# Mutations in a minibinder against a pectinesterase family protein

The target was a pectinesterase family protein from *Jeotgalibaca porci*.

Target sequence: MYIKIKLLLNKIVKALNLIPEKLRENGIVKGRVVQENSPKNKFLKLFYMQYHPVLYVGKNTEEFSTIQAAINNANDTPKYPVTIKISPGEYNESVKIRGRRYVSLVGSGRENCVLQNNGDYWNPPLEIAGKSSVFNMTIIAVRNNDINSKLPAYAIHHDFDGEGKSVISNCKIISQQNSAVGIGLRNNQTLVIDNCELYSSASHSLYAHNRIKKLRGK

Starting binder sequence: MILPFPSKFKIKSIKIEMSDGTILIRNKENPSLIKIKEKKAKIIIKDDDKEIEIIYENGKIISKKSKKL

The two are predicted to dock like this:
């Protein structure tokens, strides 16, 4: 919490002191500065300077070198969601988007943007719920003979608190340990799987369950 | 319940309504196997010209309806 507050304050200070490249990159404010000083445009300008709708991930090329770092520094709210654009590459991490988050992961393409991990059930490549989504990526739970065979990882695990609709679209989803997607919905959540390839070498393509007491709460 | 989807079926969408949420699948390629471990579920399968509604309860299919689109 405290680190996020400091980061938010830093974003506000940067927005107040360093404009126009940020605004031009996001495409929200175009044209002359004089036109932006009207009462209506002044409100939109102040809102944009405090709200960063897009964050960028890329190893040594962007502000964030890992997907999780961008997620941890997103100031997403129900009204103002955050998009995280992910450059081409291989990202070896267990990404966790839990709770009431409003984050969209947007890969650079299904074939050139890969999130993978060889962790166990508790460390899948992607955990997601709420109103968070993932697009245009390959997501792989890689086989690992050193993990407990009773704790095999999904590639995407959607079994966490949160409300609303999550979208998984234009993704290749592979688990070499368990089902490709493991699902335990609650709170009238909706999960949309659109234009995806789901593959498992070990189990079902998709698994949905209703008994979450032993597994979901961890 | 296990739902096998042989590749020769050209399914447009699969909607799974459960007690605490809904899964909607709209893929060009059918998932090969879907496992649903739920006491109650309503499963709506659509292809180009028909819709199949399956109501599942306590290990049994209690209703199966088909209609043309």
């Amino acid at each position: 919490m405290y680190i996020k507050i400091k980061l938010l304050l830093n974003k506000i200070v940067k927005a107040l002191n360093l404009i126009p490249e940020k605004l031009r990159e996001n495409g929200i404010v175009k044209g002359r500065v004089v036109q932006e000083n009207s009462p209506k445009n002044k409100f939109l300008k102040l809102f944009y300077m405090q709200y960063h709708p897009v964050l960028y991930v890329g190893k040594n090329t962007e502000e964030f070198s890992t997907i999780q770092a961008a997620i941890n520094n997103a100031n997403d709210t129900p009204k103002y969601p955050v998009t995280i654009k992910i450059s081409p590459g291989e990202y070896n991490e267990s990404v966790k988007i839990r709770g009431r988050r409003y984050v969209s992961l947007v890969g650079s393409g299904r074939e050139n943007c890969v999130l993978q991990n060889n962790g166990d059930y508790w460390n899948p490549p992607l955990e997601i719920a709420g109103k968070s989504s993932v697009f245009n990526m390959t997501i792989i739970a890689v086989r690992n003979n050193d993990i407990n065979s009773k704790l095999p990882a999904y590639a995407i695990h959607h079994d966490f608190d949160g409300e609303g609709k999550s979208v998984i679209s234009n993704c290749k989803i592979i688990s070499q340990q368990n089902s490709a997607v493991g699902i335990g919905l609650r709170n009238n959540q909706t999960l949309v799987i659109d234009n995806c390839e789901l593959y498992s070498s070990a189990s079902h393509s998709l698994y949905a369950h209703n008994r979450i007491k032993k597994l979901r709460g961890k | 319940m296990i739902l096998p989807f042989p590749s020769k079926f050209k399914i447009k969408s699969i909607k799974i309504e459960m007690s605490d949420g809904t899964i909607l699948i709209r893929n060009k390629e059918n998932p090969s196997l879907i496992k649903i471990k739920e006491k109650k579920a309503k499963i709506i399968i659509k292809d180009d010209d028909k819709e199949i509604e399956i109501i599942y309860e306590n290990g049994k299919i209690i209703s199966k309806k088909s209609k043309k689109l």

All structures and binding effects described here were predicted computationally, and none was measured.

## The paired strands and their flanking loops

The first candidate, with isoleucine in place of Thr22 in the binder's third strand, left predicted binding about the same. Both residues hydrogen-bonded through their backbone to target Gln189 and Leu191, a pairing that does not require threonine's hydroxyl. The starting design remained the current lead.

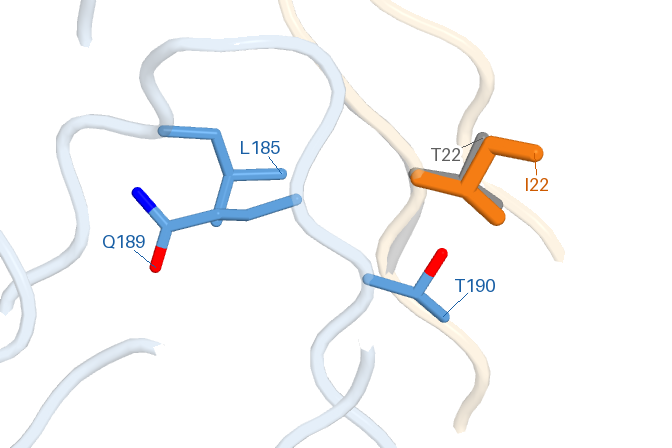
Isoleucine in place of Thr22 near target Leu185, Gln189 and Thr190, with the old side chain gray, the new one orange and target residues blue. Only one of the repeated predictions is pictured each time, with dashes for its possible hydrogen bonds; the discussion ignores those that don't recur across predictions.

Threonine in place of Lys8, histidine in place of Ser13, asparagine in place of Lys39 and proline in place of Glu57 together made a far poorer predicted binder. It had no reliable pose, although none of the original residues had steadily touched the target. Proline may have disturbed the sixth strand, but its effect was not isolated.

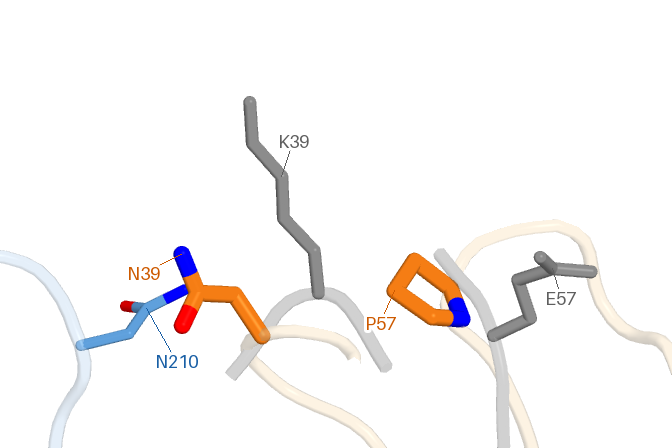
Asparagine in place of Lys39 and proline in place of Glu57, overlaid on the earlier pose with target Asn210.

Serine in place of the binder's loop residue Asp20 made little predicted difference. It kept the backbone bond to target Asn188, lost that to Gln189, and rested against Leu185 instead of Arg186. The carboxylate appeared dispensable.

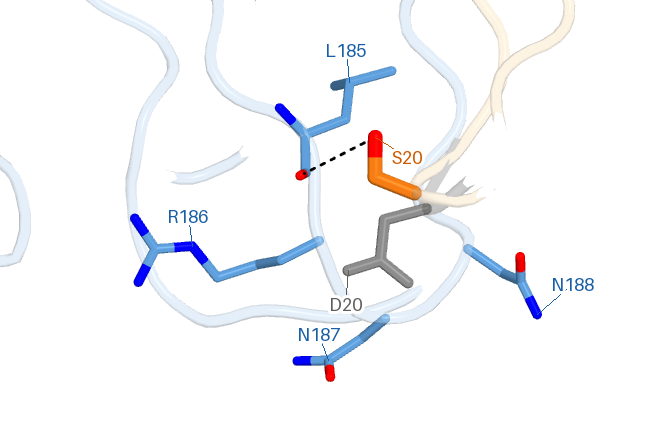
Serine in place of Asp20, beside target Leu185, Arg186, Asn187 and Asn188.

With isoleucine in place of Glu38, in the loop after the fourth strand, the design was a much poorer predicted binder. Isoleucine preserved contact with target Asn210 and also reached His209, while binder Met18 lost contact with target Ala208. These small shifts hardly explained the decline; a branched hydrophobic residue may have suited this polar spot badly.

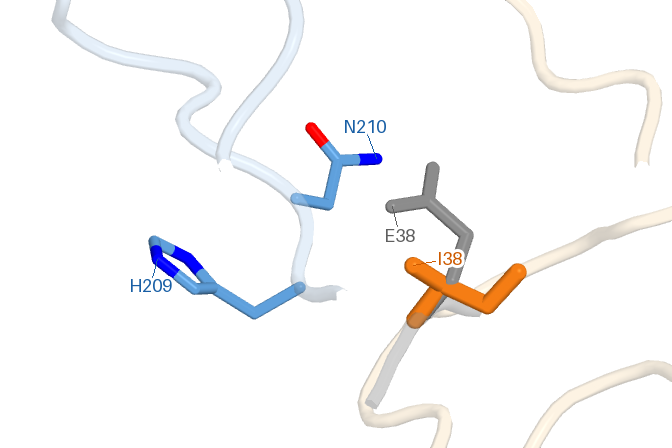
Isoleucine in place of Glu38, beside target His209 and Asn210.

Aspartate in place of the neighbouring Lys37 gave a better predicted binder. It retained lysine's packing against target Tyr207 and His209 and its backbone bonds to Ala208 and Asn210, while adding a hydrogen bond to Tyr207. A carboxylate readily accepts a bond from a tyrosine hydroxyl, which plausibly explained the gain, although binder Ile25 also gained contact with target Ile193. This candidate became the current lead.

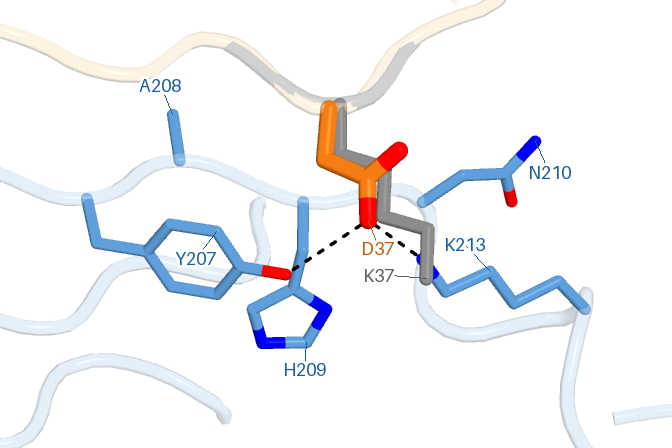
Aspartate in place of Lys37, among target Tyr207, Ala208, His209, Asn210 and Lys213.

## Along the third and fourth strands

The next candidate combined valine in place of Gly21, tyrosine in place of both Ile25 and Asn27, and threonine in place of Lys35. It was a far poorer predicted binder and could not be placed with confidence. In the current lead, Ile25 had touched target Ile193, Asn27 had bonded to the backbone of Asn195 and Cys196, and Lys35 had lain against His204 and Tyr207. Crowding or lost packing could have been responsible.

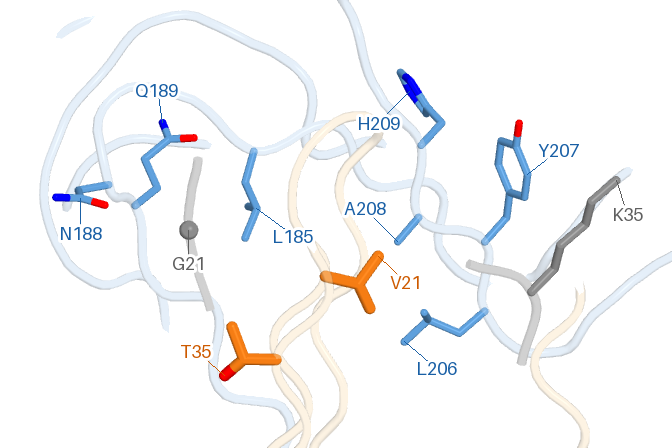
Threonine in place of Lys35 and valine in place of Gly21, overlaid on the earlier pose near target Leu185, Asn188, Gln189 and Tyr207.

Histidine in place of Asp20, glutamine in place of Gly21, aspartate in place of Leu33 and valine in place of Ile36 yielded a poorer predicted binder. Gln21 settled against target Leu185, and Asp33 hydrogen-bonded to His204, but backbone bonds from position 20 to target Gln189 and from position 33 to Leu206 disappeared. Aspartate generally favors strands less than leucine does, so weakened pairing was one possible cause.

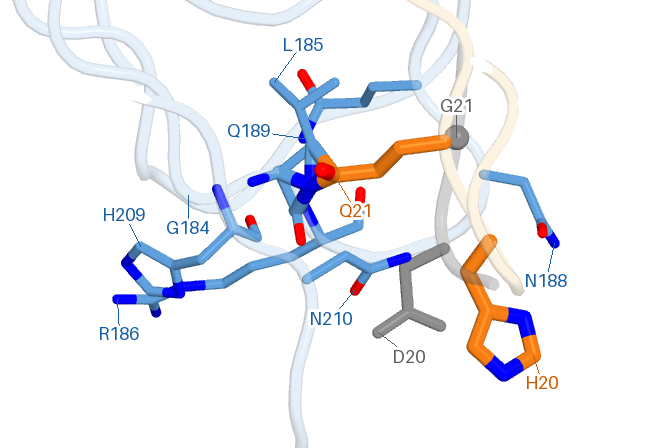
Histidine in place of Asp20 and glutamine in place of Gly21, near target Leu185, Arg186, Asn188 and Gln189.

Predicted binding was essentially unchanged by histidine in place of Leu24. The third strand kept its backbone bonds to target Leu191 and Ile193, and the ring lay against Val192. Nearby, binder Glu29 gained a salt bridge to target Arg110, while binder Asn27 traded its bonds to the target backbone for one to Asp194. The mutation was not retained.

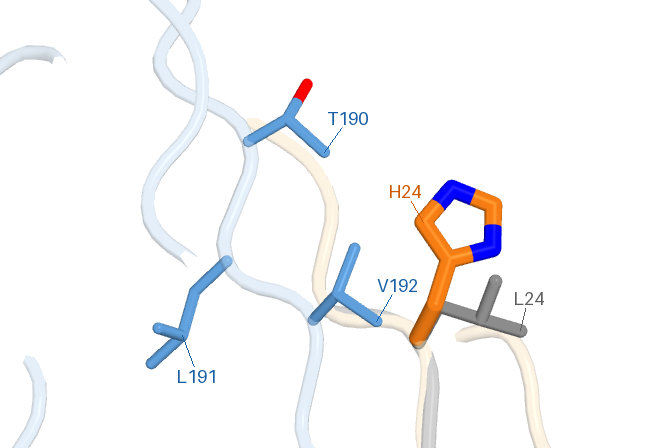
Histidine in place of Leu24, opposite target Thr190, Leu191 and Val192.

A much poorer predicted binder resulted from serine in place of Asp20, arginine in place of Leu24, glycine in place of Asn27 and glutamate in place of Ile36. No dependable pose emerged. Since Ser20 alone had been tolerated earlier, the likelier causes were new charges in both pairing strands or the loss of the Asn27 side chain.

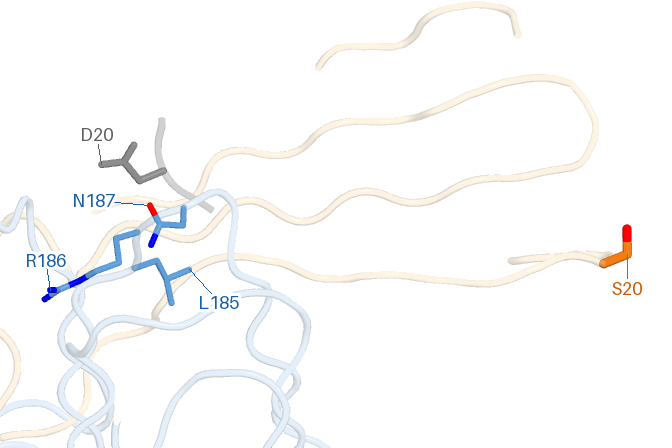
Serine in place of Asp20, overlaid on the earlier pose beside target Leu185, Arg186 and Asn187.

## The periphery and the loops at the strand ends

Serine in place of Ile2, aspartate in place of Pro4, serine in place of Pro31 and isoleucine in place of Lys65 produced a comparable predicted binder. These positions were peripheral: Ile2 lost a faint contact with target His204, Ser31 only grazed Leu198 and Ser205, and the others stayed clear. Binder Glu29 again reached target Arg110, but the current lead stood.

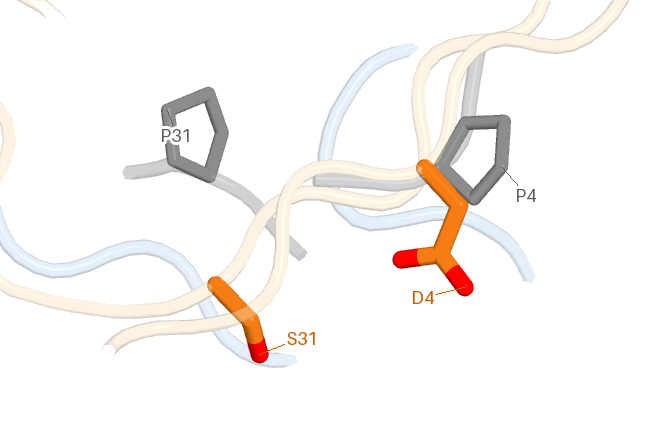
Serine in place of Pro31 and aspartate in place of Pro4, with the old binder overlaid on the new pose and no target residue close enough to draw.

With phenylalanine in place of Leu3, methionine in place of Ile36, and lysine in place of both Asp37 and Ile44, the candidate was a far poorer predicted binder. It lacked a trustworthy pose. Restoring Lys37 removed the carboxylate beside target Tyr207, but the starting design had docked with that lysine. The other mutations therefore probably contributed, perhaps by disturbing the binder's fold.

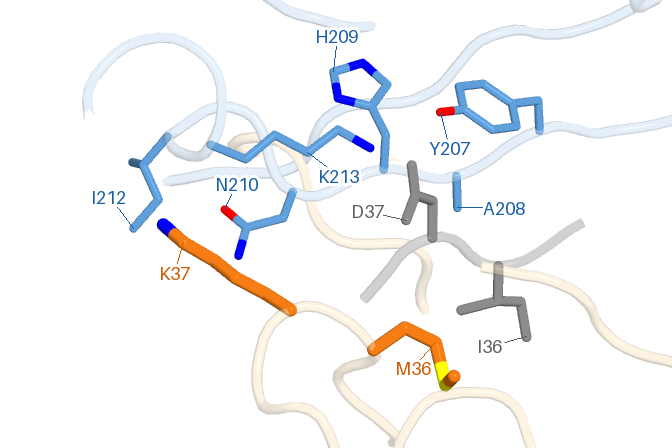
Lysine in place of Asp37 and methionine in place of Ile36, overlaid on the earlier pose near target Tyr207, Ala208, His209 and Asn210.

Isoleucine in place of Thr22, arginine in place of Asn27, histidine in place of Ser32 and leucine in place of Ile36 made a better predicted binder. Arg27 formed a salt bridge with target Asp194 and paired its backbone with Asn195. His32 exchanged serine's hydrogen bonds to target Ser205 for packing against Leu198, Ile22 touched Thr190, and Leu36 only brushed Ala208. Binder Glu29 also engaged target Arg110 and the Cys196 backbone. Complementary charges and added packing may both have helped, though no single mutation could be credited. All four were carried forward in the current lead.

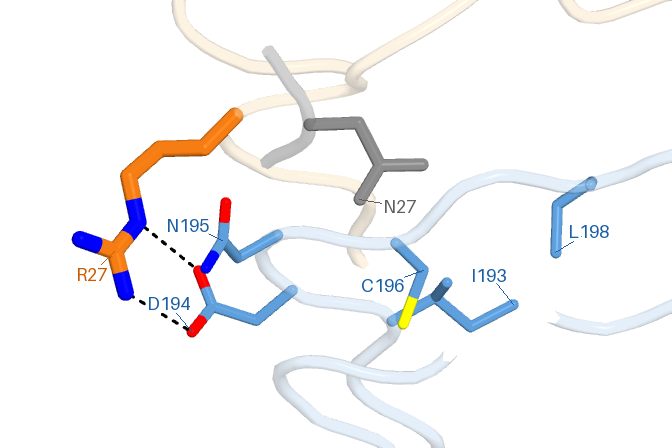
Arginine in place of Asn27, near target Ile193, Asp194, Asn195, Cys196 and Leu198.

Tyrosine in place of both Arg26 and Arg27, asparagine in place of Asp37 and methionine in place of Glu38 left a far poorer predicted binder. Its placement was uncertain. Both arginines had formed salt bridges with target Asp194, and the two acids had lain by Tyr207 and Asn210. Removing charges at both sites may have been too costly.

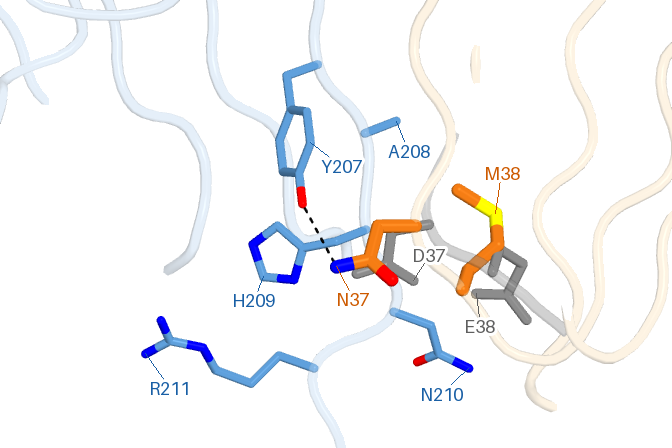
Asparagine in place of Asp37 and methionine in place of Glu38, near target Tyr207, His209, Asn210 and Arg211.

Valine in place of Ile62 gave neither a better nor a poorer predicted binder. Neither residue at this seventh-strand position steadily contacted the target, and the conservative mutation was set aside.

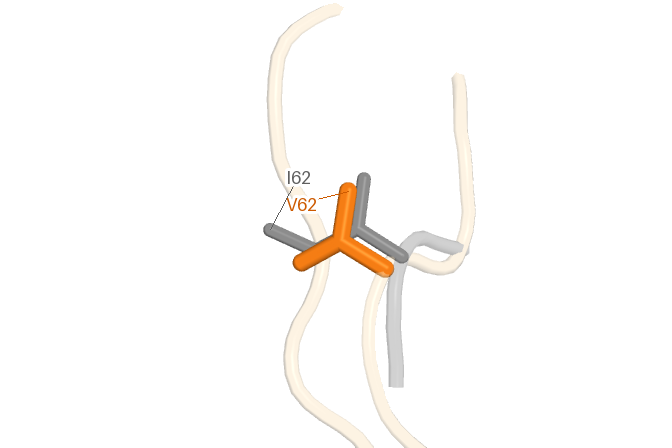
Valine in place of Ile62, with no target residue near enough to draw.

Phenylalanine in place of both Ser19 and Glu29, alanine in place of Asp20 and tyrosine in place of Lys35 gave a much poorer predicted binder. The pose was again unresolved. Ser19 had hydrogen-bonded to target Asn210 and Glu29 had paired with Arg110, roles that phenylalanine's side chain cannot fill. Tyr35 might also have crowded target His204 and Tyr207.

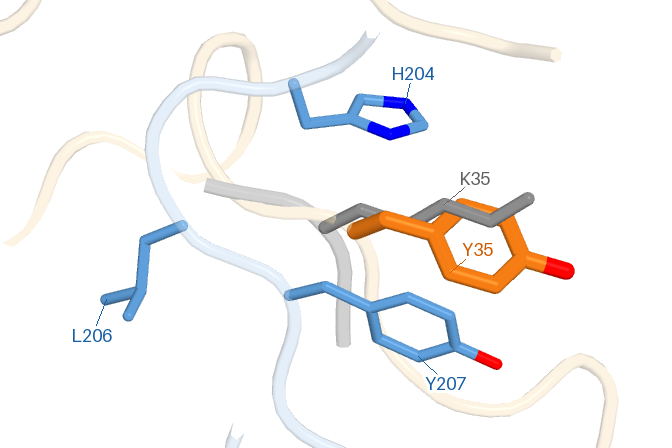
Tyrosine in place of Lys35, beside target His204, Leu206 and Tyr207.

## The interface as a whole

The best design carried Ile22, Arg27, His32, Leu36 and Asp37. It was a better predicted binder than the start, with a confidently modelled interface.

Final binder sequence: MILPFPSKFKIKSIKIEMSDGIILIRRKENPHLIKLDEKKAKIIIKDDDKEIEIIYENGKIISKKSKKL

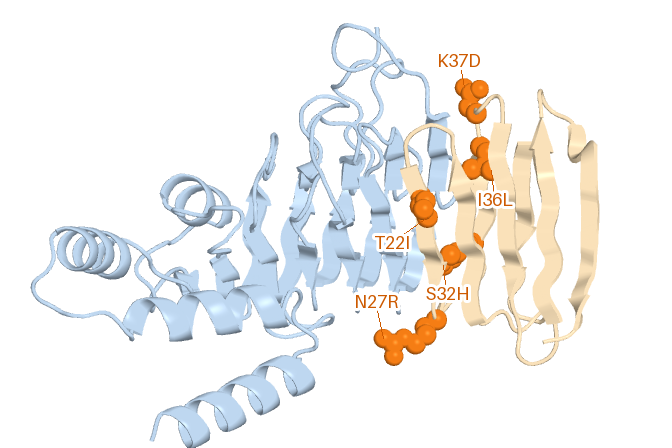
The final complex, with the target pale blue, the binder pale orange and side chains differing from the start as orange spheres.

The predictions favored backbone pairing along two stretches: binder positions 22, 24 and 26 with target Gln189 to Asn195, and positions 33, 35 and 37 with Ser205 to Ala208. Positions 22 and 24 tolerated different side chains, while hydrophobic Met18, Ile23 and Ile34 covered target Ala208, Ile183 and Leu206.

The clearest single preference was for aspartate at binder position 37, beside target Tyr207. The favored design also placed Arg26 and Arg27 by target Asp194, Glu29 by Arg110, His32 against Leu198, and Ser19 and Glu38 by Asn210. The predictions argued against isoleucine at position 38 and, less certainly because those mutations came in groups, against aromatic replacements for the charged contacts, acids at positions 33 and 36, and proline at position 57.